# Mutating a minibinder against RsmD

The target was 16S rRNA (guanine(966)-N(2))-methyltransferase RsmD from Veillonellaceae.

Target sequence: MRIIGGNAKGTLLSSPEGRNTRPTLGRVRESVFNVLANVGILETKVLDIFAGTGAMGLEALSRGAGEAVFLDKATGAIIRENALRCHAADRSRILKGDVSSSLKALRGQKFDYIFMDPPYRKGYINEVLQEVFDCDLPAEEAIIIAEHSVSEPPDLSLFQGKCQLWKEKKVGAIVVSYLQCR

Starting binder sequence: SEPDLSTPEGKKRRLREIVDDYINITRRTLELRVRERARERMKEALKEAKKLKKELKKMEPEEAARVLMEFSKKHGGIAAGQMKRKLREFYAQ

In silico complex, binder last:
Amino acid sequence: MRIIGGNAKGTLLSSPEGRNTRPTLGRVRESVFNVLANVGILETKVLDIFAGTGAMGLEALSRGAGEAVFLDKATGAIIRENALRCHAADRSRILKGDVSSSLKALRGQKFDYIFMDPPYRKGYINEVLQEVFDCDLPAEEAIIIAEHSVSEPPDLSLFQGKCQLWKEKKVGAIVVSYLQCR
Amino acid sequence: SEPDLSTPEGKKRRLREIVDDYINITRRTLELRVRERARERMKEALKEAKKLKKELKKMEPEEAARVLMEFSKKHGGIAAGQMKRKLREFYAQ
Repeated sequence: MRIIGGNAKGTLLSSPEGRNTRPTLGRVRESVFNVLANVGILETKVLDIFAGTGAMGLEALSRGAGEAVFLDKATGAIIRENALRCHAADRSRILKGDVSSSLKALRGQKFDYIFMDPPYRKGYINEVLQEVFDCDLPAEEAIIIAEHSVSEPPDLSLFQGKCQLWKEKKVGAIVVSYLQCR
Repeated sequence: SEPDLSTPEGKKRRLREIVDDYINITRRTLELRVRERARERMKEALKEAKKLKKELKKMEPEEAARVLMEFSKKHGGIAAGQMKRKLREFYAQ
């Protein structure tokens, strides 16, 4: 898996077994950053929830985001290695606890872009979204970028007054919902 | 050094810094690959922001802050959201 654009373009990212070679993951990241380029990436603060290899947050940093925070219970060492490969370690913060504890630790911070790719579990995307809003993490005009399956969209009726669906893209079997925060 | 927000001069300096941040980020974004419709929107916002920067010199700080807040609501987007947050922090002083 490689960084697609920006100042770290072409950098090979290490991954846990097998995920790095799936063409769909690269197509999803390319689709997302084509959308975000037209909104603005420079000097943004980014939160990458369930970061995995850190590819989403590191792509944002490569394209000019100011800083990124990465949340993943299992992959912190891989994210740190990939941040070093991208020359982005000094703009990266990695939280290795469970996602709920890590989100609570971020209270008082505001993020312009929030990426999330939760493991497939019925209703989990809504639980994560609820905690993001409960911790008051979205900045003004923030966009949440949520990956999910067609059969498990976020239930936006739970978040009336906090966000609305702005855009939705299907990339293979993956759906990416872009939630415009108020 | 940081502007002295207890004085009108310091307040106006902070407000000028806020509009300068918007101008700088928008100009740098236009140097990147952006679709033509988004490019056109950003060029218009940039032109308006530069005009407002010149006009702010003649305004009292409170009027200048109000005008910038209206500008940020009109144009939307991440840079405008960053401007809104900086203006809310300014009002909280």

All structures and binding outcomes here were computed, and none was measured in an experiment.

## 1. A79I+Q82R

In binder helix 4, A79 had no stable target contact, while Q82 grazed target L42, E43, T44 and D112. Predicted affinity rose, and this variant became the running best. R82 formed a salt bridge with target E43, and I79 brushed target V39. The new charge pair probably outweighed binder D21 now lying near the same glutamate, although neither mutation was tested alone.

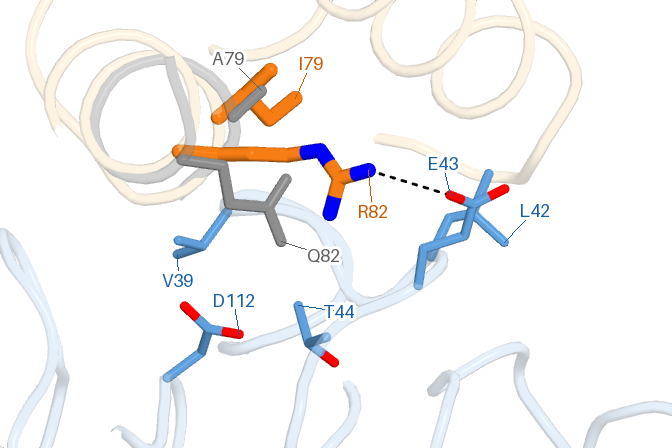
Q82R and A79I (old side chains gray, new ones orange) with target V39, L42, E43, T44 and D112 (blue). Here and below, any dashes link polar atoms that lie close in one sampled model; the text goes by what most predictions agree on, which may be fewer bonds.

## 2. A38Q+G81K

Binder A38, in helix 2, rested against target N38, and G81, in helix 4, lightly touched target E140 and E141. The variant severely underperformed in silico and was dropped. It could not be placed reliably on the target. One or both larger side chains may have lacked room.

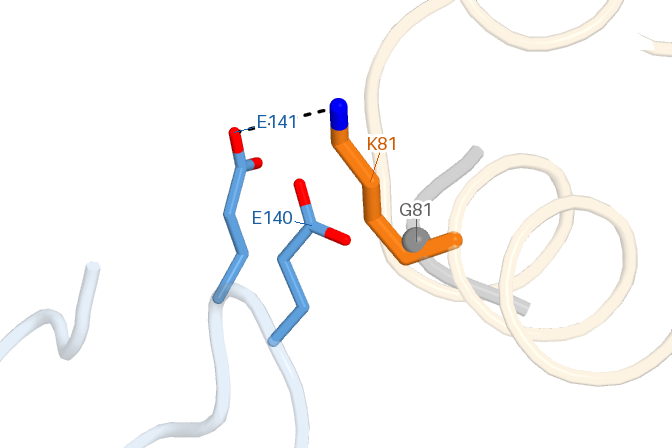
G81K with target E140 and E141.

## 3. R35D+A38G

Binder loop residue R35 and helix 2 residue A38 both lay against target N38, with R35 adding a backbone hydrogen bond. Predicted binding was weaker, so the running best stood. D35 still touched and hydrogen-bonded to target N38, but the backbone bond was gone and G38 made no lasting contact. Either loss could have mattered, as could glycine's tendency to loosen helices.

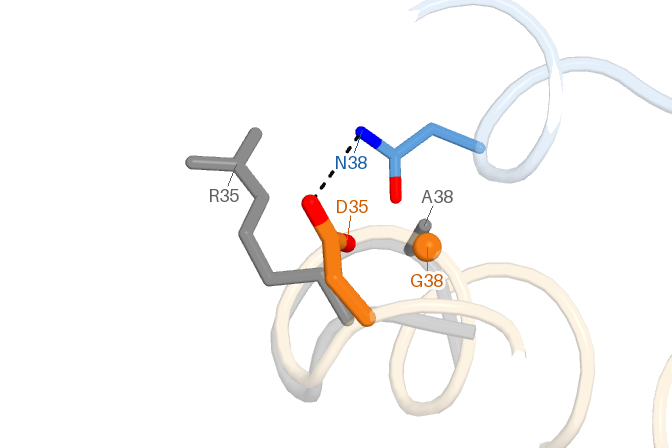
R35D and A38G beside target N38.

## 4. R35E+I78V

The binder's R35 held target N38 from the loop, while I78, in helix 4, sat against target V39, D112 and Y113. This pair was expected to enhance affinity and was carried forward. E35 kept the packing and backbone bond to target N38 and added a further hydrogen bond, while V78 retained isoleucine's partners. The extra bond or an easier fit for the smaller valine could explain the gain.

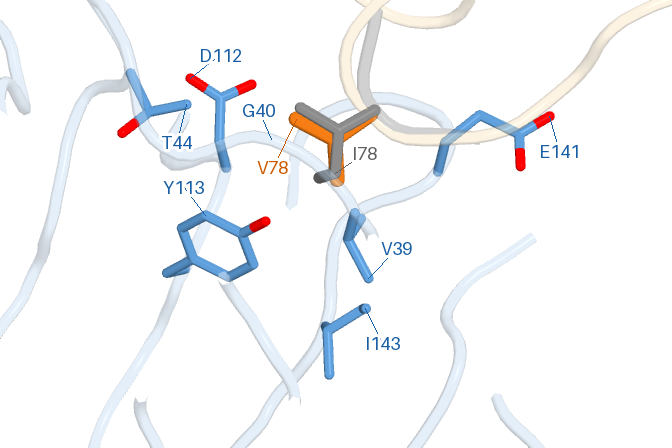
I78V among target V39, D112, Y113 and I143.

## 5. R28Y+R41H

In binder helix 1, R28 leaned on target L42 and formed a salt bridge with target E43. Binder R41, in helix 2, hydrogen-bonded to the backbone of target N38. Predicted affinity fell sharply, and neither mutation was kept.

Y28 preserved only the packing, and H41 had no stable partner. Binder I25 and L32 also lost their contacts with target E43 and L42, respectively, though binder M42 gained one with target V39. Losing the arginines' polar interactions was a likely cause.

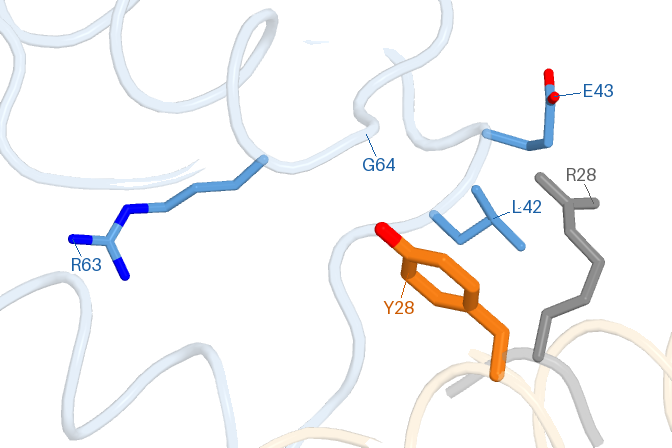
R28Y with target L42, E43, R63 and G64.

## 6. R41E+G77P

This variant replaced binder R41, which bonded to the target N38 backbone, and loop residue G77, which skimmed target E141. It underperformed the running best in silico and was set aside. P77 met target V39 and binder K84 settled against target E141, but E41 made no persistent contact and binder V78 lost target D112. A glutamate side chain cannot donate arginine's hydrogen bond, and proline may have strained the loop.

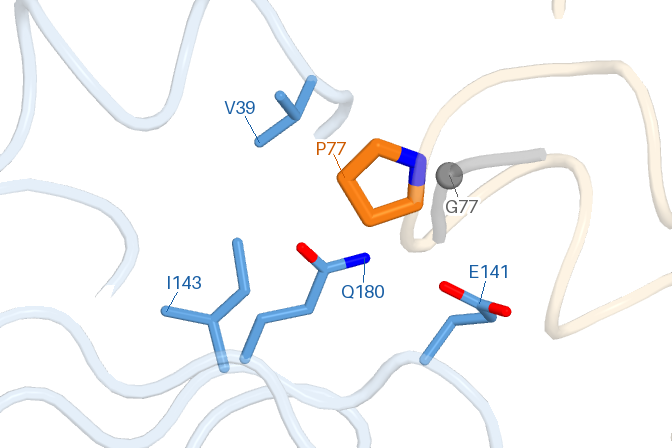
G77P near target V39, E141, I143 and Q180.

## 7. T29M+R41T

Binder T29, in helix 1, made glancing contact with target A37 and L42, while R41 reached the backbone of target N38. Predicted binding was much weaker, leaving the running best unchanged. M29 nestled against target G40 and L42, whereas T41 lost hold of the target. The missing backbone bond was again a suspect, but methionine's bulk could also have contributed.

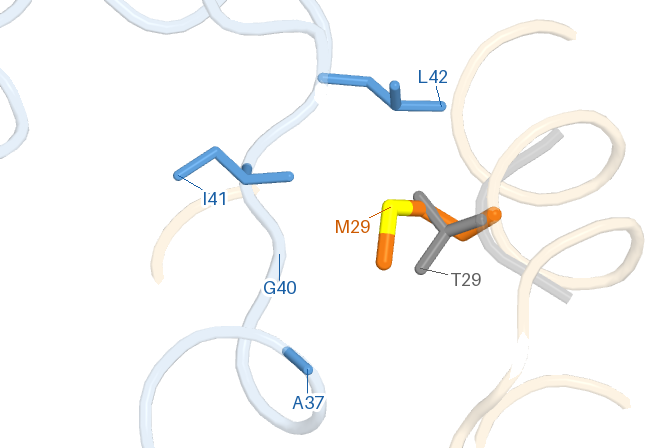
T29M with target A37, G40, I41 and L42.

## 8. V34I+R82A

Binder loop residue V34 grazed target A37 and N38. In helix 4, R82 held target E43 through a salt bridge and a hydrogen bond to its backbone. The mutations were expected to reduce affinity greatly and were discarded.

I34 pressed on target A37 and binder M42 on target V39, but A82 had no stable contact and binder E35 lost a hydrogen bond to target N38. The added packing apparently could not replace those polar links.

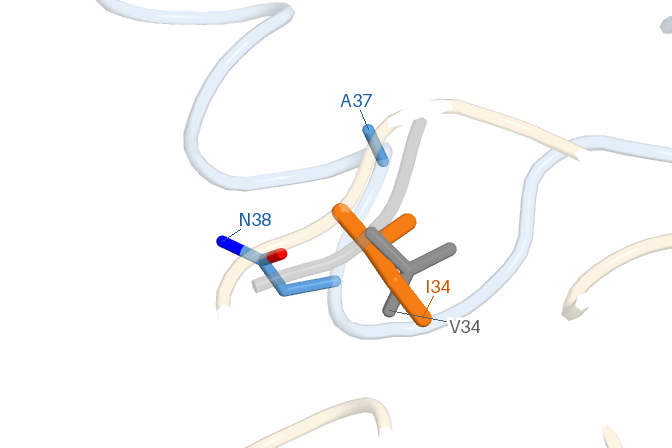
V34I beside target A37 and N38.

## 9. V78L+I79W

In binder helix 4, V78 lay against target V39, D112 and Y113, and I79 just reached target V39 and G40. Predicted affinity fell steeply, so the running best was retained. L78 added target E141 to valine's partners, and W79 rested on target G40 and T44. These broader contacts did not explain the loss, though the extra bulk may have disturbed how the helix sat.

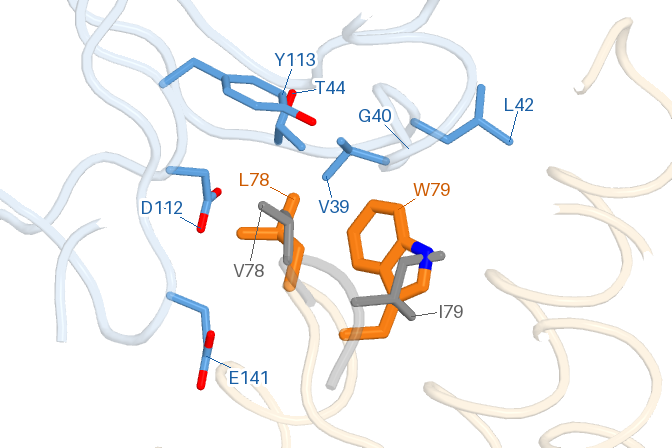
V78L and I79W with target V39, G40, T44, D112, Y113 and E141.

## 10. K84M

Binder K84, in helix 4, lay along target E140 and formed a salt bridge with target E141. The variant outperformed the running best in silico and replaced it. M84 gave up the salt bridge but fitted against both glutamates. Exposed charge pairs often contribute little because they compete with water, so covering the glutamates' nonpolar stems may have been worth more.

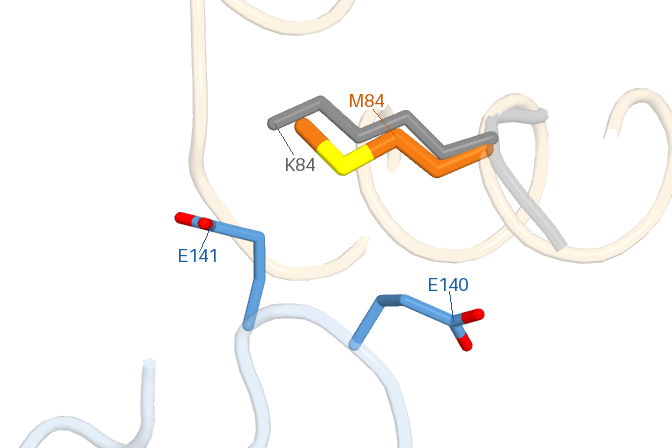
K84M with target E140 and E141.

## 11. M42H

In the running best, M42 of binder helix 2 rested on target N38. Predicted affinity was essentially unchanged by the mutation, and methionine stayed. H42 hydrogen-bonded to the backbone of target N38, apparently an even trade for the lost packing.

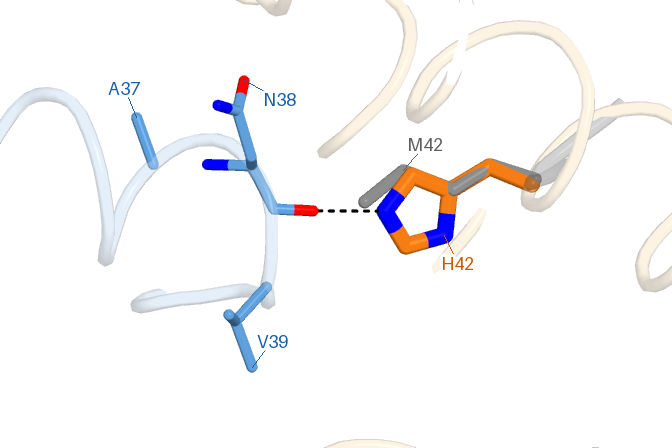
M42H near target A37, N38 and V39.

## 12. R33E

Binder loop residue R33 had only marginal contact with target A37. The variant performed about as well as the running best in silico and was not adopted. E33 touched the same alanine just as faintly, suggesting that charge mattered little at this peripheral position.

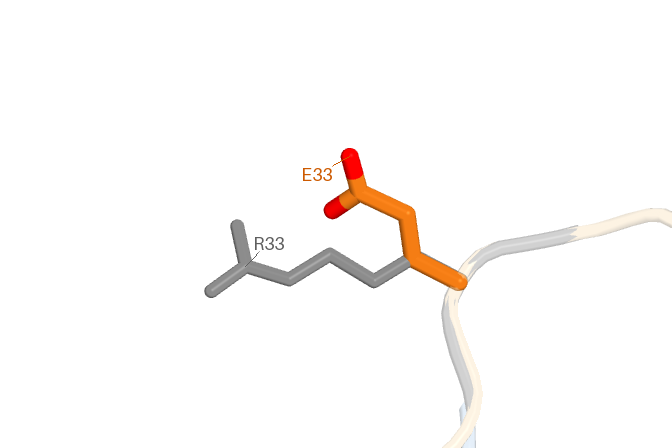
R33E, with no target residue close enough to be drawn.

## 13. R28Y

Binder R28, the helix 1 partner of target L42 and E43, was now mutated alone. Predicted binding was far weaker, and arginine was retained. Y28 still lay against target L42, but the salt bridges to target E43 from both binder positions 28 and 82 vanished. Binder L32 lost its packing, while I25 and M42 gained contacts with target L42 and V39, respectively. R28 thus seemed to support a wider charge network, and its loss could have sufficed to explain variant 5.

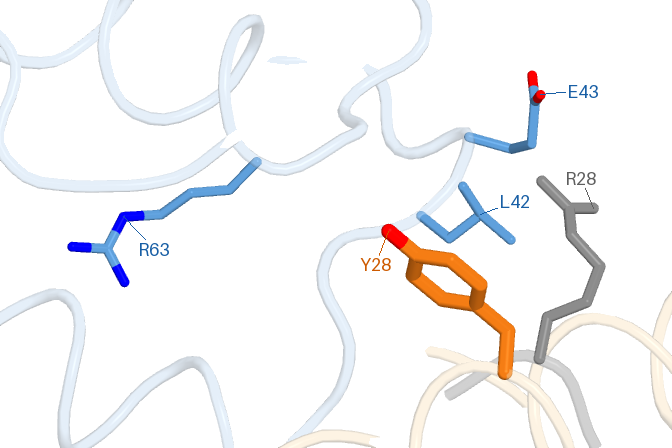
R28Y with target L42, E43 and R63.

## 14. R33A+V34T

In the binder loop, R33 brushed target A37, and V34 brushed target A37 and N38. Predicted affinity held roughly level, so the running best stood. A33 sat against target N38, and T34 hydrogen-bonded to it through backbone and side chain. Binder I25 replaced L32 against target L42. The contacts did not reveal why the added bonds brought no gain.

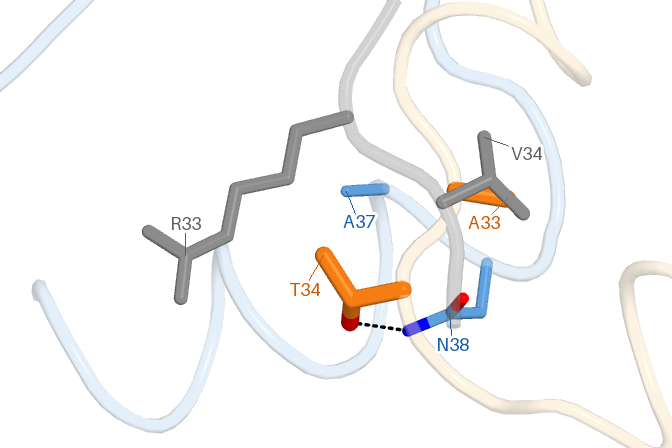
V34T and R33A beside target A37 and N38.

## 15. V78L+R85P

In binder helix 4, V78 was tucked against target V39, D112, Y113 and I143, while R85 paired with target D112 and leaned on target E140. A large fall in predicted affinity ruled this variant out.

L78 exchanged target I143 for E141, and P85 kept only the contact with target E140. Despite some new contacts elsewhere, binder R82 lost its salt bridge and G77 its backbone hydrogen bond to target E141. Proline probably distorted the helix as well as removing a charge, though leucine may have shared the blame.

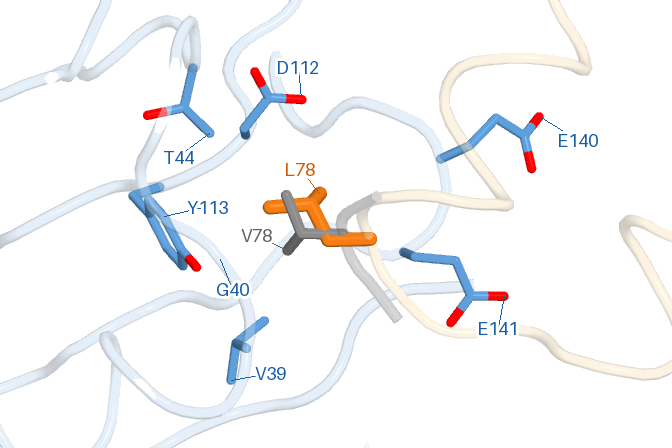
V78L among target V39, D112, Y113, E140 and E141.

## 16. A38N+G81P

Binder A38, in helix 2, contacted target N38, and G81, in helix 4, skirted target E140 and E141. The pair was expected to reduce affinity drastically and was not kept. No reliable binding arrangement emerged. Crowding at either site, or a proline kink in helix 4, could have been responsible.

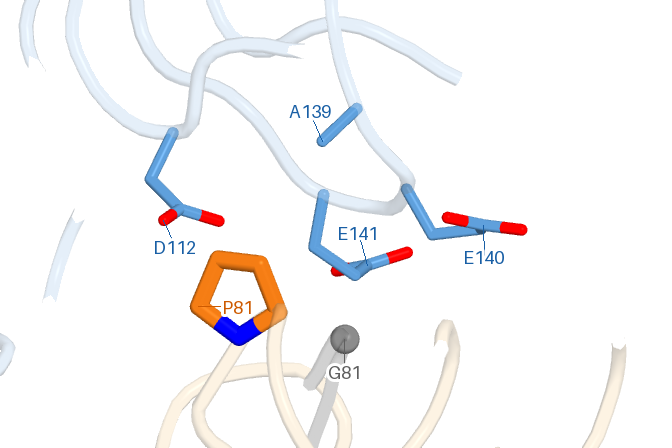
G81P, with the variant laid onto the earlier design's pose, near target D112, A139, E140 and E141.

## 17. G81R

Binder G81, lightly touching target E140 and E141 from helix 4, was mutated on its own. The variant underperformed by a wide margin in silico and was rejected. Its placement on the target was uncertain, despite the acidic partners available to arginine. The helix probably approached too closely here to fit a large side chain, which would also be consistent with variants 2 and 16.

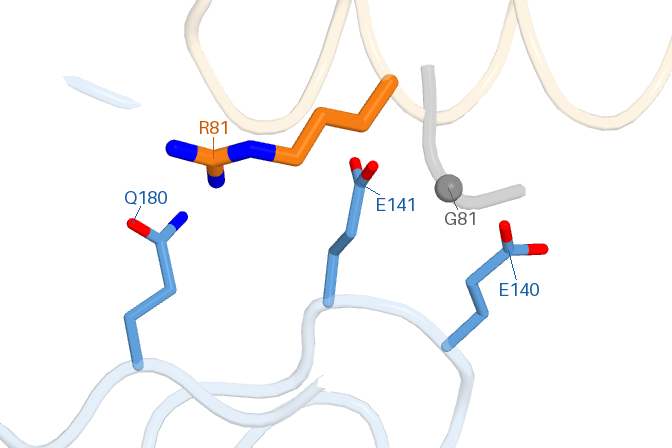
G81R with target E140, E141 and Q180.

## The overall best design

Variant 10 was the best design, carrying R35E+I78V+A79I+Q82R+K84M. Its predicted binding was far stronger than that of the start, and its interface was modelled with confidence.

Final sequence: SEPDLSTPEGKKRRLREIVDDYINITRRTLELRVEERARERMKEALKEAKKLKKELKKMEPEEAARVLMEFSKKHGGVIAGRMMRKLREFYAQ

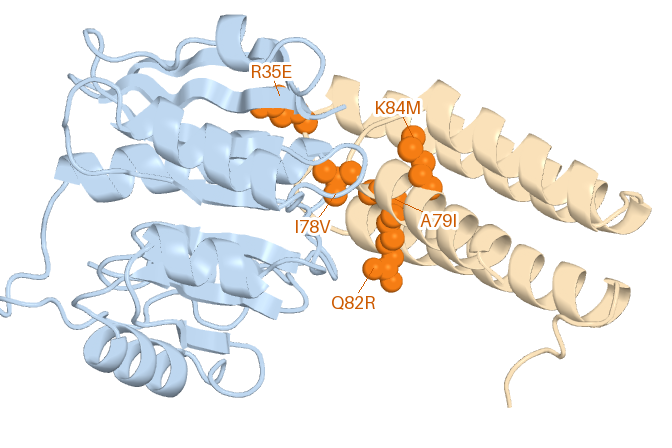
The final complex, with the target pale blue, the binder pale orange and side chains that differ from the start as orange spheres.

## What the predictions favored

The predictions favored arginines at binder positions 28 and 82, both paired with target E43, with the clearest evidence for R28. Around target N38, they favored a small A38 and hydrogen bonding from binder E35 and probably R41, although none of these was mutated alone.

Along binder helix 4, the preferred pattern was compact hydrophobic residues at 78 and 79, near target V39 and G40, then glycine at 81 and methionine at 84, facing target E140 and E141. Binder R85 and the untested R88 supplied salt bridges to target D112 and E140, respectively. Binder positions 33 and 42 tolerated the substitutions tried, without benefit.

The predictions argued against removing the arginines at binder positions 28, 41, 82 and 85, enlarging 78 and 79 together, replacing G81, or putting proline in or just before helix 4. Extra contacts and opposite charges alone did not guarantee stronger predicted binding, and side chains appeared to do best when they also fitted the space available.